# Mutating an antibody Fv against a ComEA family DNA-binding protein

The starting design was an antibody Fv set against a ComEA family DNA-binding protein from Oscillospiraceae, possibly a single domain of it. All structures and outcomes described here were computed, and none was measured.

Target sequence: MIIGYNAFFVPDASGYQYFAASQAEIAVDSGADKTESPAIGVVNINTASEEELDTLPGIGPAIAAEIIAYREENGPFRSPEEIMSVNRIGEKTFEKMKAYITV

Starting design: VH: QVQLVQSGAEVKKPGSSVKVSCKASGGSIKYYHIGWVRQAPGQGLEWVGSVLVVINLANYARKFQGRVTITADKSSNIAYMELTSLRFEDTAVYYCARIDNDYSDSDDSEYVYGMDVWGQGTTVTVSS VL: QSALTQPPSASGSPGQSVTISCTGTYNEVMYFDLISWYQQHAGKVPKLMIFEVSKRPSGVPDRFSGSKSGNTASLTVSGLQAEDEADYYCSSRIDPEMIYVFGGGTKLTVL

Computed backbone of the complex, before any changes:
């Protein structure tokens, strides 16, 4: 039985610079049917395929293609915030997706 | 409502430098680009470059690469443009503008793409 | 030499319609879905009138409309009024560098 890794939680109250850690490492008899948090759906914007990018909130096929075009021309994103340099991804779109992306 | 207020007019000699500030009030510019557009007397609008404020990431028009530096301070809500090695043809009004980069599938009037808020302009005169 | 070409002037009588064209090169035509139009009254700052070819920001009257066909975008001002006398600039983004270009501008005169 494989224990899901715990996203920790936020012992320091800031909420997102780190992120721990309850007891996700323990085998659970019925653990296969436990739901994982949305954190397991985090997309790496430097390596994700167009199909994977298309799963992000506010992102359809056209904007997903723009993300790929940007990173092909400019190199890897240096931080998640750099995605706002991609055409049609502004403040409102970033706020929808920021919890679901990493570099 | 966001407003952009720029620093005052400058008179400079050829070969010197100028740094123009653009302070935002009424809202944060942290997650926006601030663009710089200039207009020489009697001429049209010309793009200079922009900065993504939150990470201080700038892009410059090719004409200005090597002479322009565009920066931002997200904590003070200010963007800056510095132009060096000034020439007579750099005489212009320099505008800052907030660039909204969002998209909506609907005609939601709250989603805008483009330079939607402009500063009042800063006149830079290069004369000997 | 701008990648976006506009006529230097246009004119119309009050109540009529005037159309201002903006013609791009082949590359700008490929990305013309993001064309914007700016109005600038003499001595004033530019104002965004149209974005994404045909969308109006809040507060822009619906007598301002935009369209495109092929490599040419058009701004149409219907029901022309004296306050519409201004310079009009088209603009497009050149990706992926987030660089903009402006047309040379069109001076609209209301006769």
């Amino acid at each position: 039985m494989i224990i899901g890794y715990n996203a920790f939680f936020v012992p320091d109250a800031s909420g997102y610079q780190y992120f721990a850690a309850s007891q996700a490492e323990i085998a659970v008899d019925s653990g296969a049917d436990k739901t994982e948090s949305p954190a397991i759906g985090v997309v790496n914007i430097n390596t994700a395929s167009e199909e994977e990018l298309d799963t992000l909130p506010g992102i359809g096929p056209a904007i997903a293609a723009e993300i790929i075009a940007y990173r092909e021309e400019n190199g890897p994103f240096r931080s998640p915030e750099e995605i706002m340099s991609v055409n049609r991804i502004g403040e409102k779109t970033f706020e929808k997706m920021k919890a679901y992306i990493t570099v | 409502q966001v407003q952009l207020v720029q620093s005052g007019a400058e008179v400079k000699k050829p070969g010197s430098s100028v740094k123009v500030s653009c302070k935002a009030s009424g809202g944060s510019i942290k997650y926006y680009h601030i663009g710089w557009v200039r207009q020489a007397p009697g001429q049209g609008l010309e793009w200079v470059g922009s900065v993504l404020v939150v990470i201080n990431l700038a892009n410059y028009a090719r004409k200005f690469q090597g002479r322009v530096t565009i920066t931002a301070d997200k904590s003070s809500n200010i963007a800056y443009m510095e132009l060096t090695s000034l020439r007579f043809e750099d005489t212009a009004v320099y505008y800052c503008a907030r660039i909204d980069n969002d998209y909506s599938d609907s005609d939601d009037s709250e989603y805008v793409y483009g330079m939607d808020v402009w500063g009042q302009g800063t006149t830079v005169t290069v004369s000997s | 030499q701008s990648a976006l070409t506009q006529p230097p002037s246009a004119s119309g009588s009050p109540g009529q319609s005037v159309t201002i064209s903006c013609t791009g090169t082949y590359n700008e035509v490929m990305y013309f879905d993001l064309i914007s139009w700016y109005q600038q009254h003499a001595g004033k700052v530019p104002k965004l009138m149209i974005f994404e070819v045909s969308k109006r920001p809040s507060g822009v009257p619906d007598r301002f409309s935009g369209s495109k066909s092929g490599n040419t975008a058009s701004l149409t001002v219907s029901g022309l009024q004296a306050e519409d006398e201004a310079d009009y600039y088209c603009s497009s983004r050149i990706d992926p560098e987030m660089i903009y270009v402006f047309g040379g501008g069109t001076k609209l005169t209301v006769l």

Residues are numbered sequentially along each chain, and antibody residues are labelled heavy or light.

The Fv straddled the target's V86–G90 loop and its flanking helices. In CDR-H3, heavy N101 and D102 hydrogen-bonded to the target backbone between M84 and T93. Heavy Y31 rested on target M84, E91, F94 and E95, while CDR-H2 covered target E81, E82 and M84. CDR-L3 reached from target S85 and N87 across to Y70 and E73.

## Light R93E

Light R93, in CDR-L3, hydrogen-bonded to the backbone of target S85 and lay against N87. The calculation disfavored its replacement with glutamate.

The new residue hydrogen-bonded to target N87, but the S85 bond vanished and the pose shifted. Arginine can donate a hydrogen bond to a backbone carbonyl and glutamate cannot, which probably contributed.

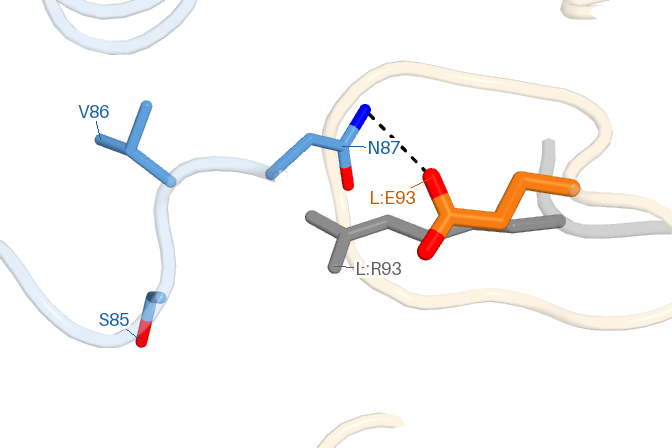
Light R93E beside target S85, V86 and N87, with the old side chain in gray, the new one in orange and target residues in blue. Here and below, any dashes link polar atoms that lie close in one sampled model; the text goes by what most predictions agree on, which may be fewer bonds.

## Heavy Y113R

Heavy Y113, in CDR-H3, both packed against target N87 and hydrogen-bonded to it. The arginine variant scored below the running best.

The hydrogen bond survived, but the packing went and a positive charge now sat near target R88. Heavy N101 and E110 also lost contacts. Repulsion in these particular surroundings, or a less snug CDR-H3, may have been the cost.

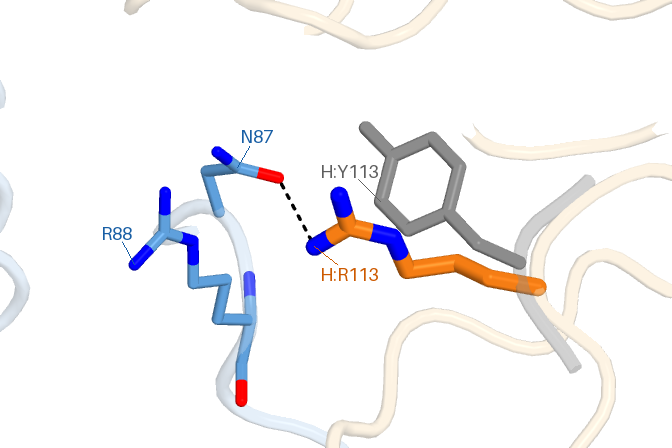
Heavy Y113R near target N87 and R88, with the old binder laid onto the new pose.

## Light M30V

Light M30, in CDR-L1, had no lasting contact with the target. Valine scored about level with it and likewise made none. A few contacts changed elsewhere as the pose shifted, but the starting design remained the running best.

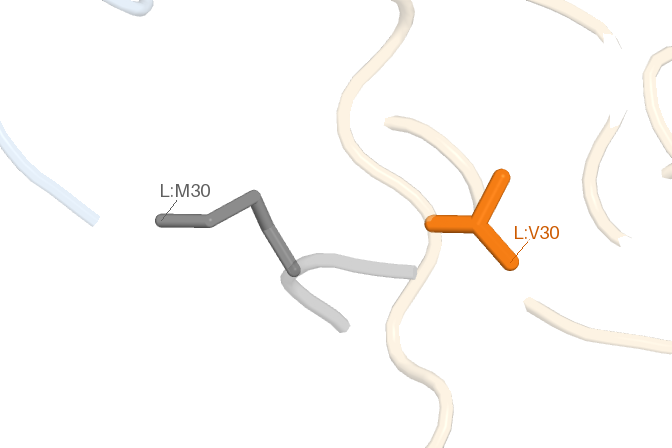
Light M30V, with the old binder laid onto the new pose and no target residue near enough to draw.

## Heavy Y31V/L52I/N101D

Heavy Y31 and L52 both touched target M84, and heavy N101 bonded to the backbone of target M84, V86, R88 and I89. This variant was strongly disfavored.

No reliable pose emerged, and the mutations cannot be judged separately. Aspartate lacks asparagine's ability to donate side-chain hydrogen bonds, while valine covers much less surface than tyrosine. Either could have mattered.

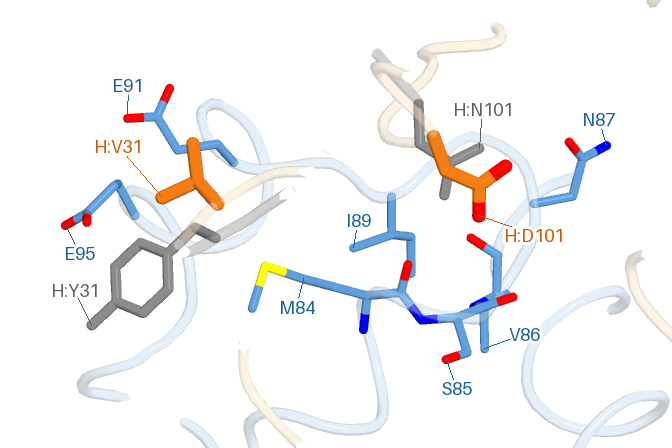
Heavy N101D and Y31V laid onto the earlier pose, near target M84, N87, I89 and E91.

## Heavy Y31R/Y32W/D102Y

Heavy Y31 and Y32 leaned on target E91, and heavy D102 bonded to the backbone of target G90 through T93. The score fell far below the running best.

The complex could not be placed with confidence. A carboxylate suits the exposed backbone NH groups at the start of a helix, so exchanging that cap for a bulky ring is one plausible cause among these changes.

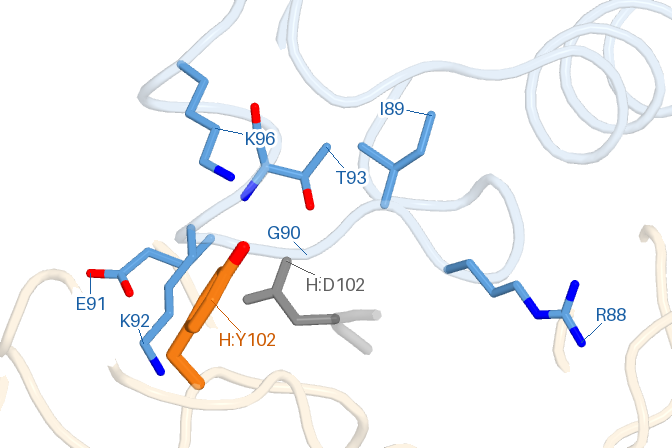
Heavy D102Y laid onto the earlier pose, beside target G90, E91, K92 and T93.

## Heavy Y32L/I55M/Y103R

Heavy Y32 touched target E91, heavy I55 touched E81 and E82, and heavy Y103 lay against R88. The calculation disfavored the combination.

Methionine kept the isoleucine's contacts, but leucine only grazed target E91. Heavy R103 reached target I63 and still lay against R88, now pairing like charges. That repulsion or the thinner cover on E91 may have counted against the variant.

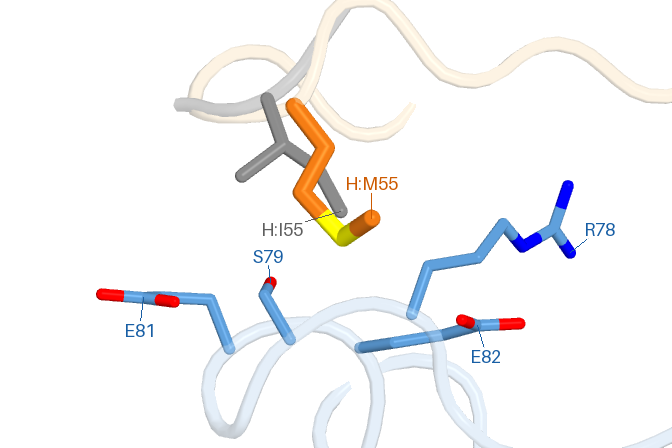
Heavy I55M near target R78, S79, E81 and E82, with the old binder laid onto the new pose.

## Heavy N101Y/Y113G and light L34A

Heavy N101 held the target loop's backbone, heavy Y113 engaged N87, and light L34 brushed N87 and R88. This variant scored far below the running best.

Its pose was too uncertain to read. Tyrosine probably could not reproduce the asparagine's compact hydrogen-bond network, and the other mutations stripped away side chains facing the same loop.

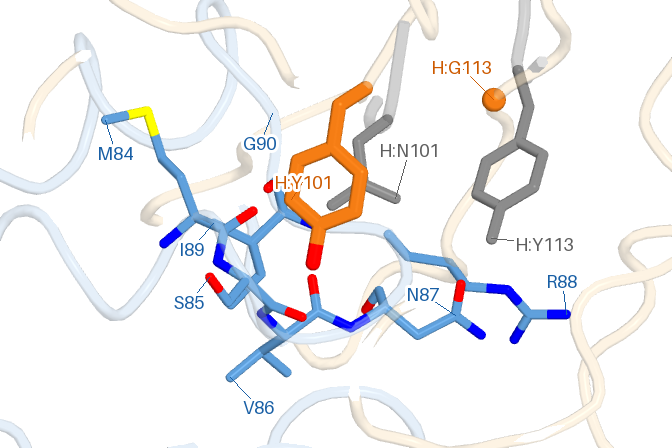
Heavy N101Y and Y113G laid onto the earlier pose, along target M84 through G90.

## Light Y31D

Light Y31, in CDR-L1, made no persistent target contact. Aspartate was favored by the calculation, and the variant became the running best.

Light D31 formed a salt bridge with target R88, and light L34 settled against that arginine too. The charge pairing likely outweighed both the aspartate's closeness to target E66 and the loss of heavy Y113's packing on N87.

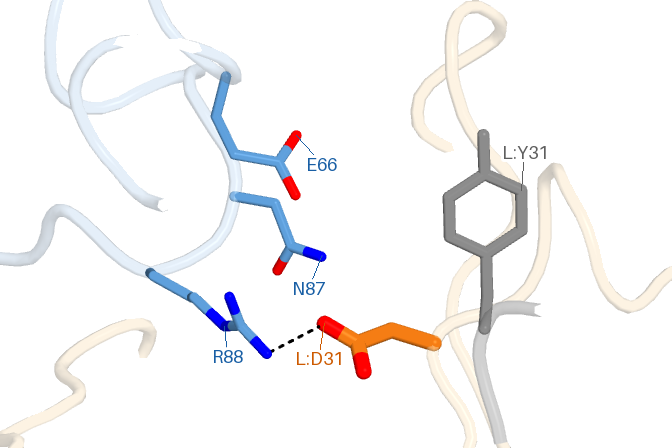
Light Y31D with target E66, N87 and R88.

## Heavy Y31H/V54F/Y111R

Heavy Y31 covered the patch around target M84 and F94, and heavy V54 touched E81. Heavy Y111 lay along target K92 and now also hydrogen-bonded to K96. The calculation strongly disfavored this set.

No dependable pose was found. An arginine beside those lysines, crowding by phenylalanine and the loss of heavy Y31 are all possible explanations.

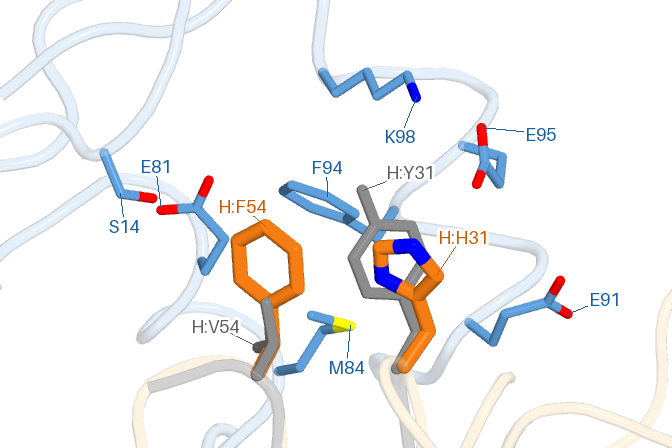
Heavy Y31H and V54F laid onto the earlier pose, near target E81, M84, E91 and F94.

## Heavy H33S/Y111L and light R93Q

Heavy H33 bonded to the backbone of target M84 and touched S85. Heavy Y111 met target K92 and K96, while light R93 held S85 and N87. The result was a score far below the running best.

The pose was again unreliable. Each mutation shortened a hydrogen-bonding side chain or removed its polar group, so several attachments may have failed together.

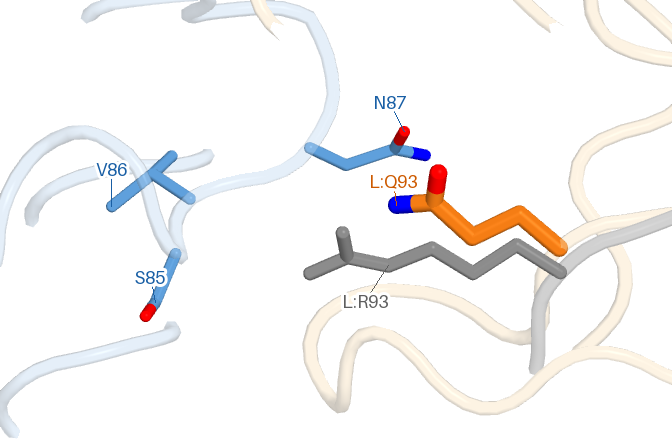
Light R93Q laid onto the earlier pose, beside target S85, V86 and N87.

## Light D95P/P96N/E97K

In CDR-L3, light D95 hydrogen-bonded to target N87 but sat near the like-charged E66. Light P96 touched target E73, and light E97 had no regular partner. This variant scored far above the running best and replaced it.

Light P95 only skimmed target E73. Light N96 nestled against A69, Y70 and E73, hydrogen-bonding to E73 and, through its backbone, to N74. Light K97 formed a salt bridge with E73 and a hydrogen bond with N74. As the pose shifted, light E52 paired with target R88, although heavy Y111 lost its contacts.

Removing acidic residues and adding a lysine probably suited this acidic helix, but no mutation was tested alone.

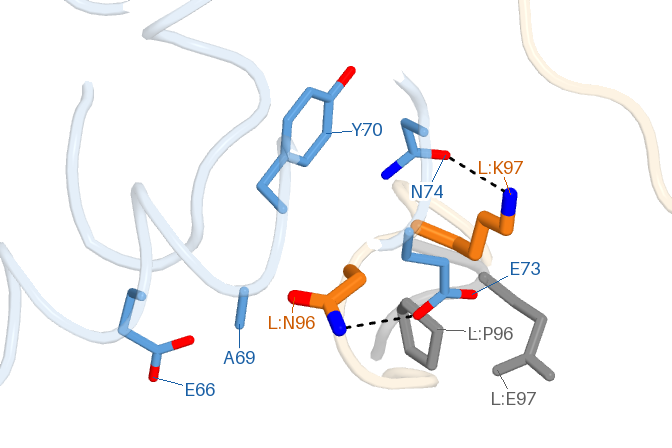
Light P96N and E97K against target E66, A69, Y70, E73 and N74.

## Heavy D100S/Y113K and light L34D

Heavy D100 had no stable target contact, heavy Y113 hydrogen-bonded to target N87, and light L34 lightly touched N87 and R88. The calculation favored the variant, making it the running best.

Heavy S100 stayed out of contact, and light D34 just grazed target N87. Heavy K113 kept the N87 bond despite lying near R88, and heavy H33 gained a bond to target S85.

The contacts do not clearly explain the gain. Arginine at heavy 113 had been disfavored, but the acidic light D31 and D34 introduced since then may have made a positive charge easier to accommodate.

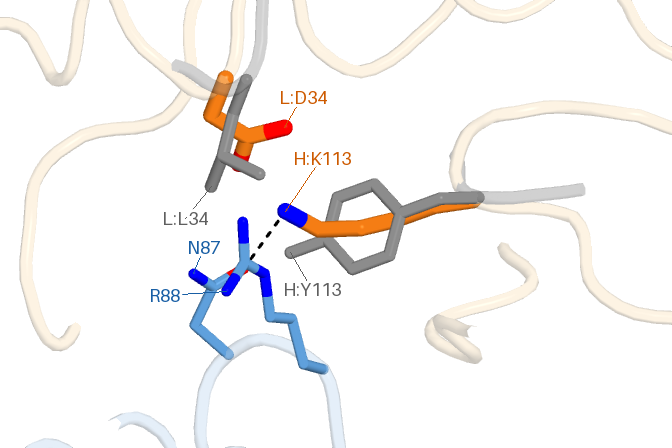
Heavy Y113K and light L34D near target N87 and R88, with the old binder laid onto the new pose.

## Heavy I55L/N59P/Y103F

Heavy I55 rested on target E81 and E82, heavy N59 had no consistent contact, and heavy Y103 lay against R88. These mutations were strongly disfavored.

Leucine and phenylalanine kept the same partners and proline found none, so the contacts leave the drop unexplained. Proline may have strained the CDR-H2 backbone.

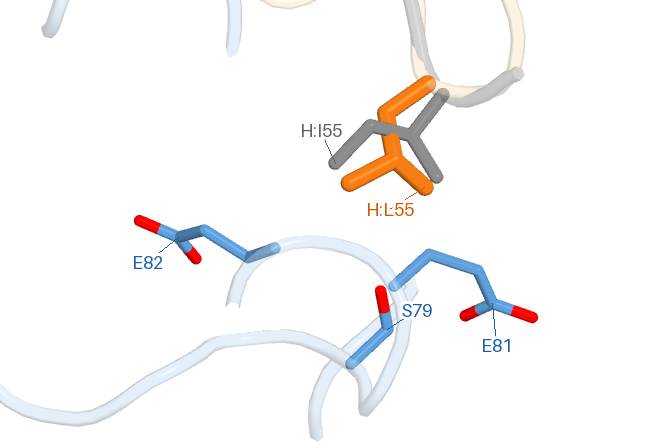
Heavy I55L near target S79, E81 and E82, with the old binder laid onto the new pose.

## Heavy N56L

Heavy N56, in CDR-H2, did not steadily touch the target. Leucine left the score essentially unchanged and was not carried forward.

It made no lasting contact either. The shifted pose brought light K97 and I99 against target Y18, without evident benefit.

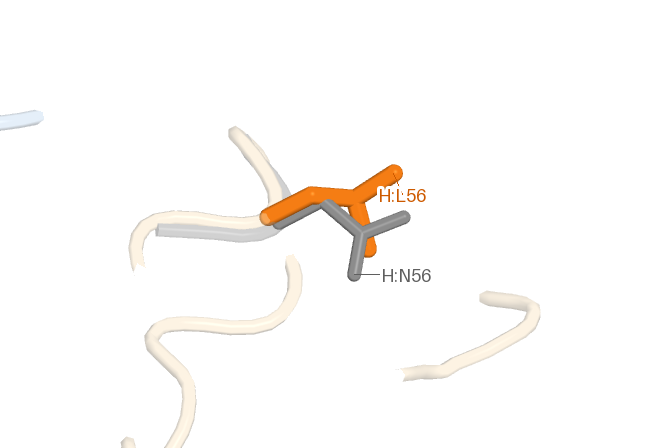
Heavy N56L, with the old binder laid onto the new pose and no target residue near enough to draw.

## The best design

The best design carried heavy D100S/Y113K and light Y31D/L34D/D95P/P96N/E97K. It scored far above the start, with a confidently predicted interface.

Final design: VH: QVQLVQSGAEVKKPGSSVKVSCKASGGSIKYYHIGWVRQAPGQGLEWVGSVLVVINLANYARKFQGRVTITADKSSNIAYMELTSLRFEDTAVYYCARISNDYSDSDDSEYVKGMDVWGQGTTVTVSS VL: QSALTQPPSASGSPGQSVTISCTGTYNEVMDFDDISWYQQHAGKVPKLMIFEVSKRPSGVPDRFSGSKSGNTASLTVSGLQAEDEADYYCSSRIPNKMIYVFGGGTKLTVL

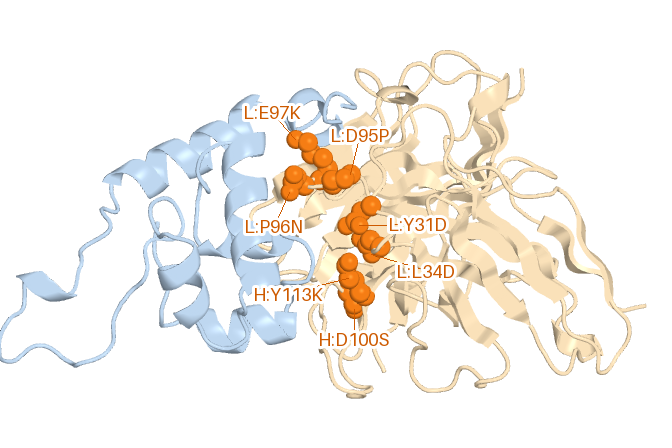
The whole final complex, with the target in pale blue, the binder in pale orange and side chains that differ from the start as orange spheres.

## What this target wants from a binder

The predictions favor small polar side chains against the exposed backbone of target M84–T93: asparagine at heavy 101 and aspartate at heavy 102. Around them, they favor keeping tyrosine at heavy 31 over target M84 and F94, and aliphatic CDR-H2 residues over E81 and E82. Every variant that changed heavy Y31, N101 or D102 was strongly disfavored, though always with other mutations present.

Target S85 and N87 appear to want hydrogen-bonding partners, supplied by heavy H33, heavy K113 and light R93. Target R88 appears to want an acidic partner, first light D31 and, in the final pose, light E52. The largest predicted gain came with light P95, N96 and K97, which gave the target's E66–N74 helix hydrogen-bond donors and a positive charge in place of acidic residues.

The predictions argue against glutamate at light 93, bulky replacements at heavy 101 and 102, and adding positive charge near target R88 without acidic neighbours to balance it.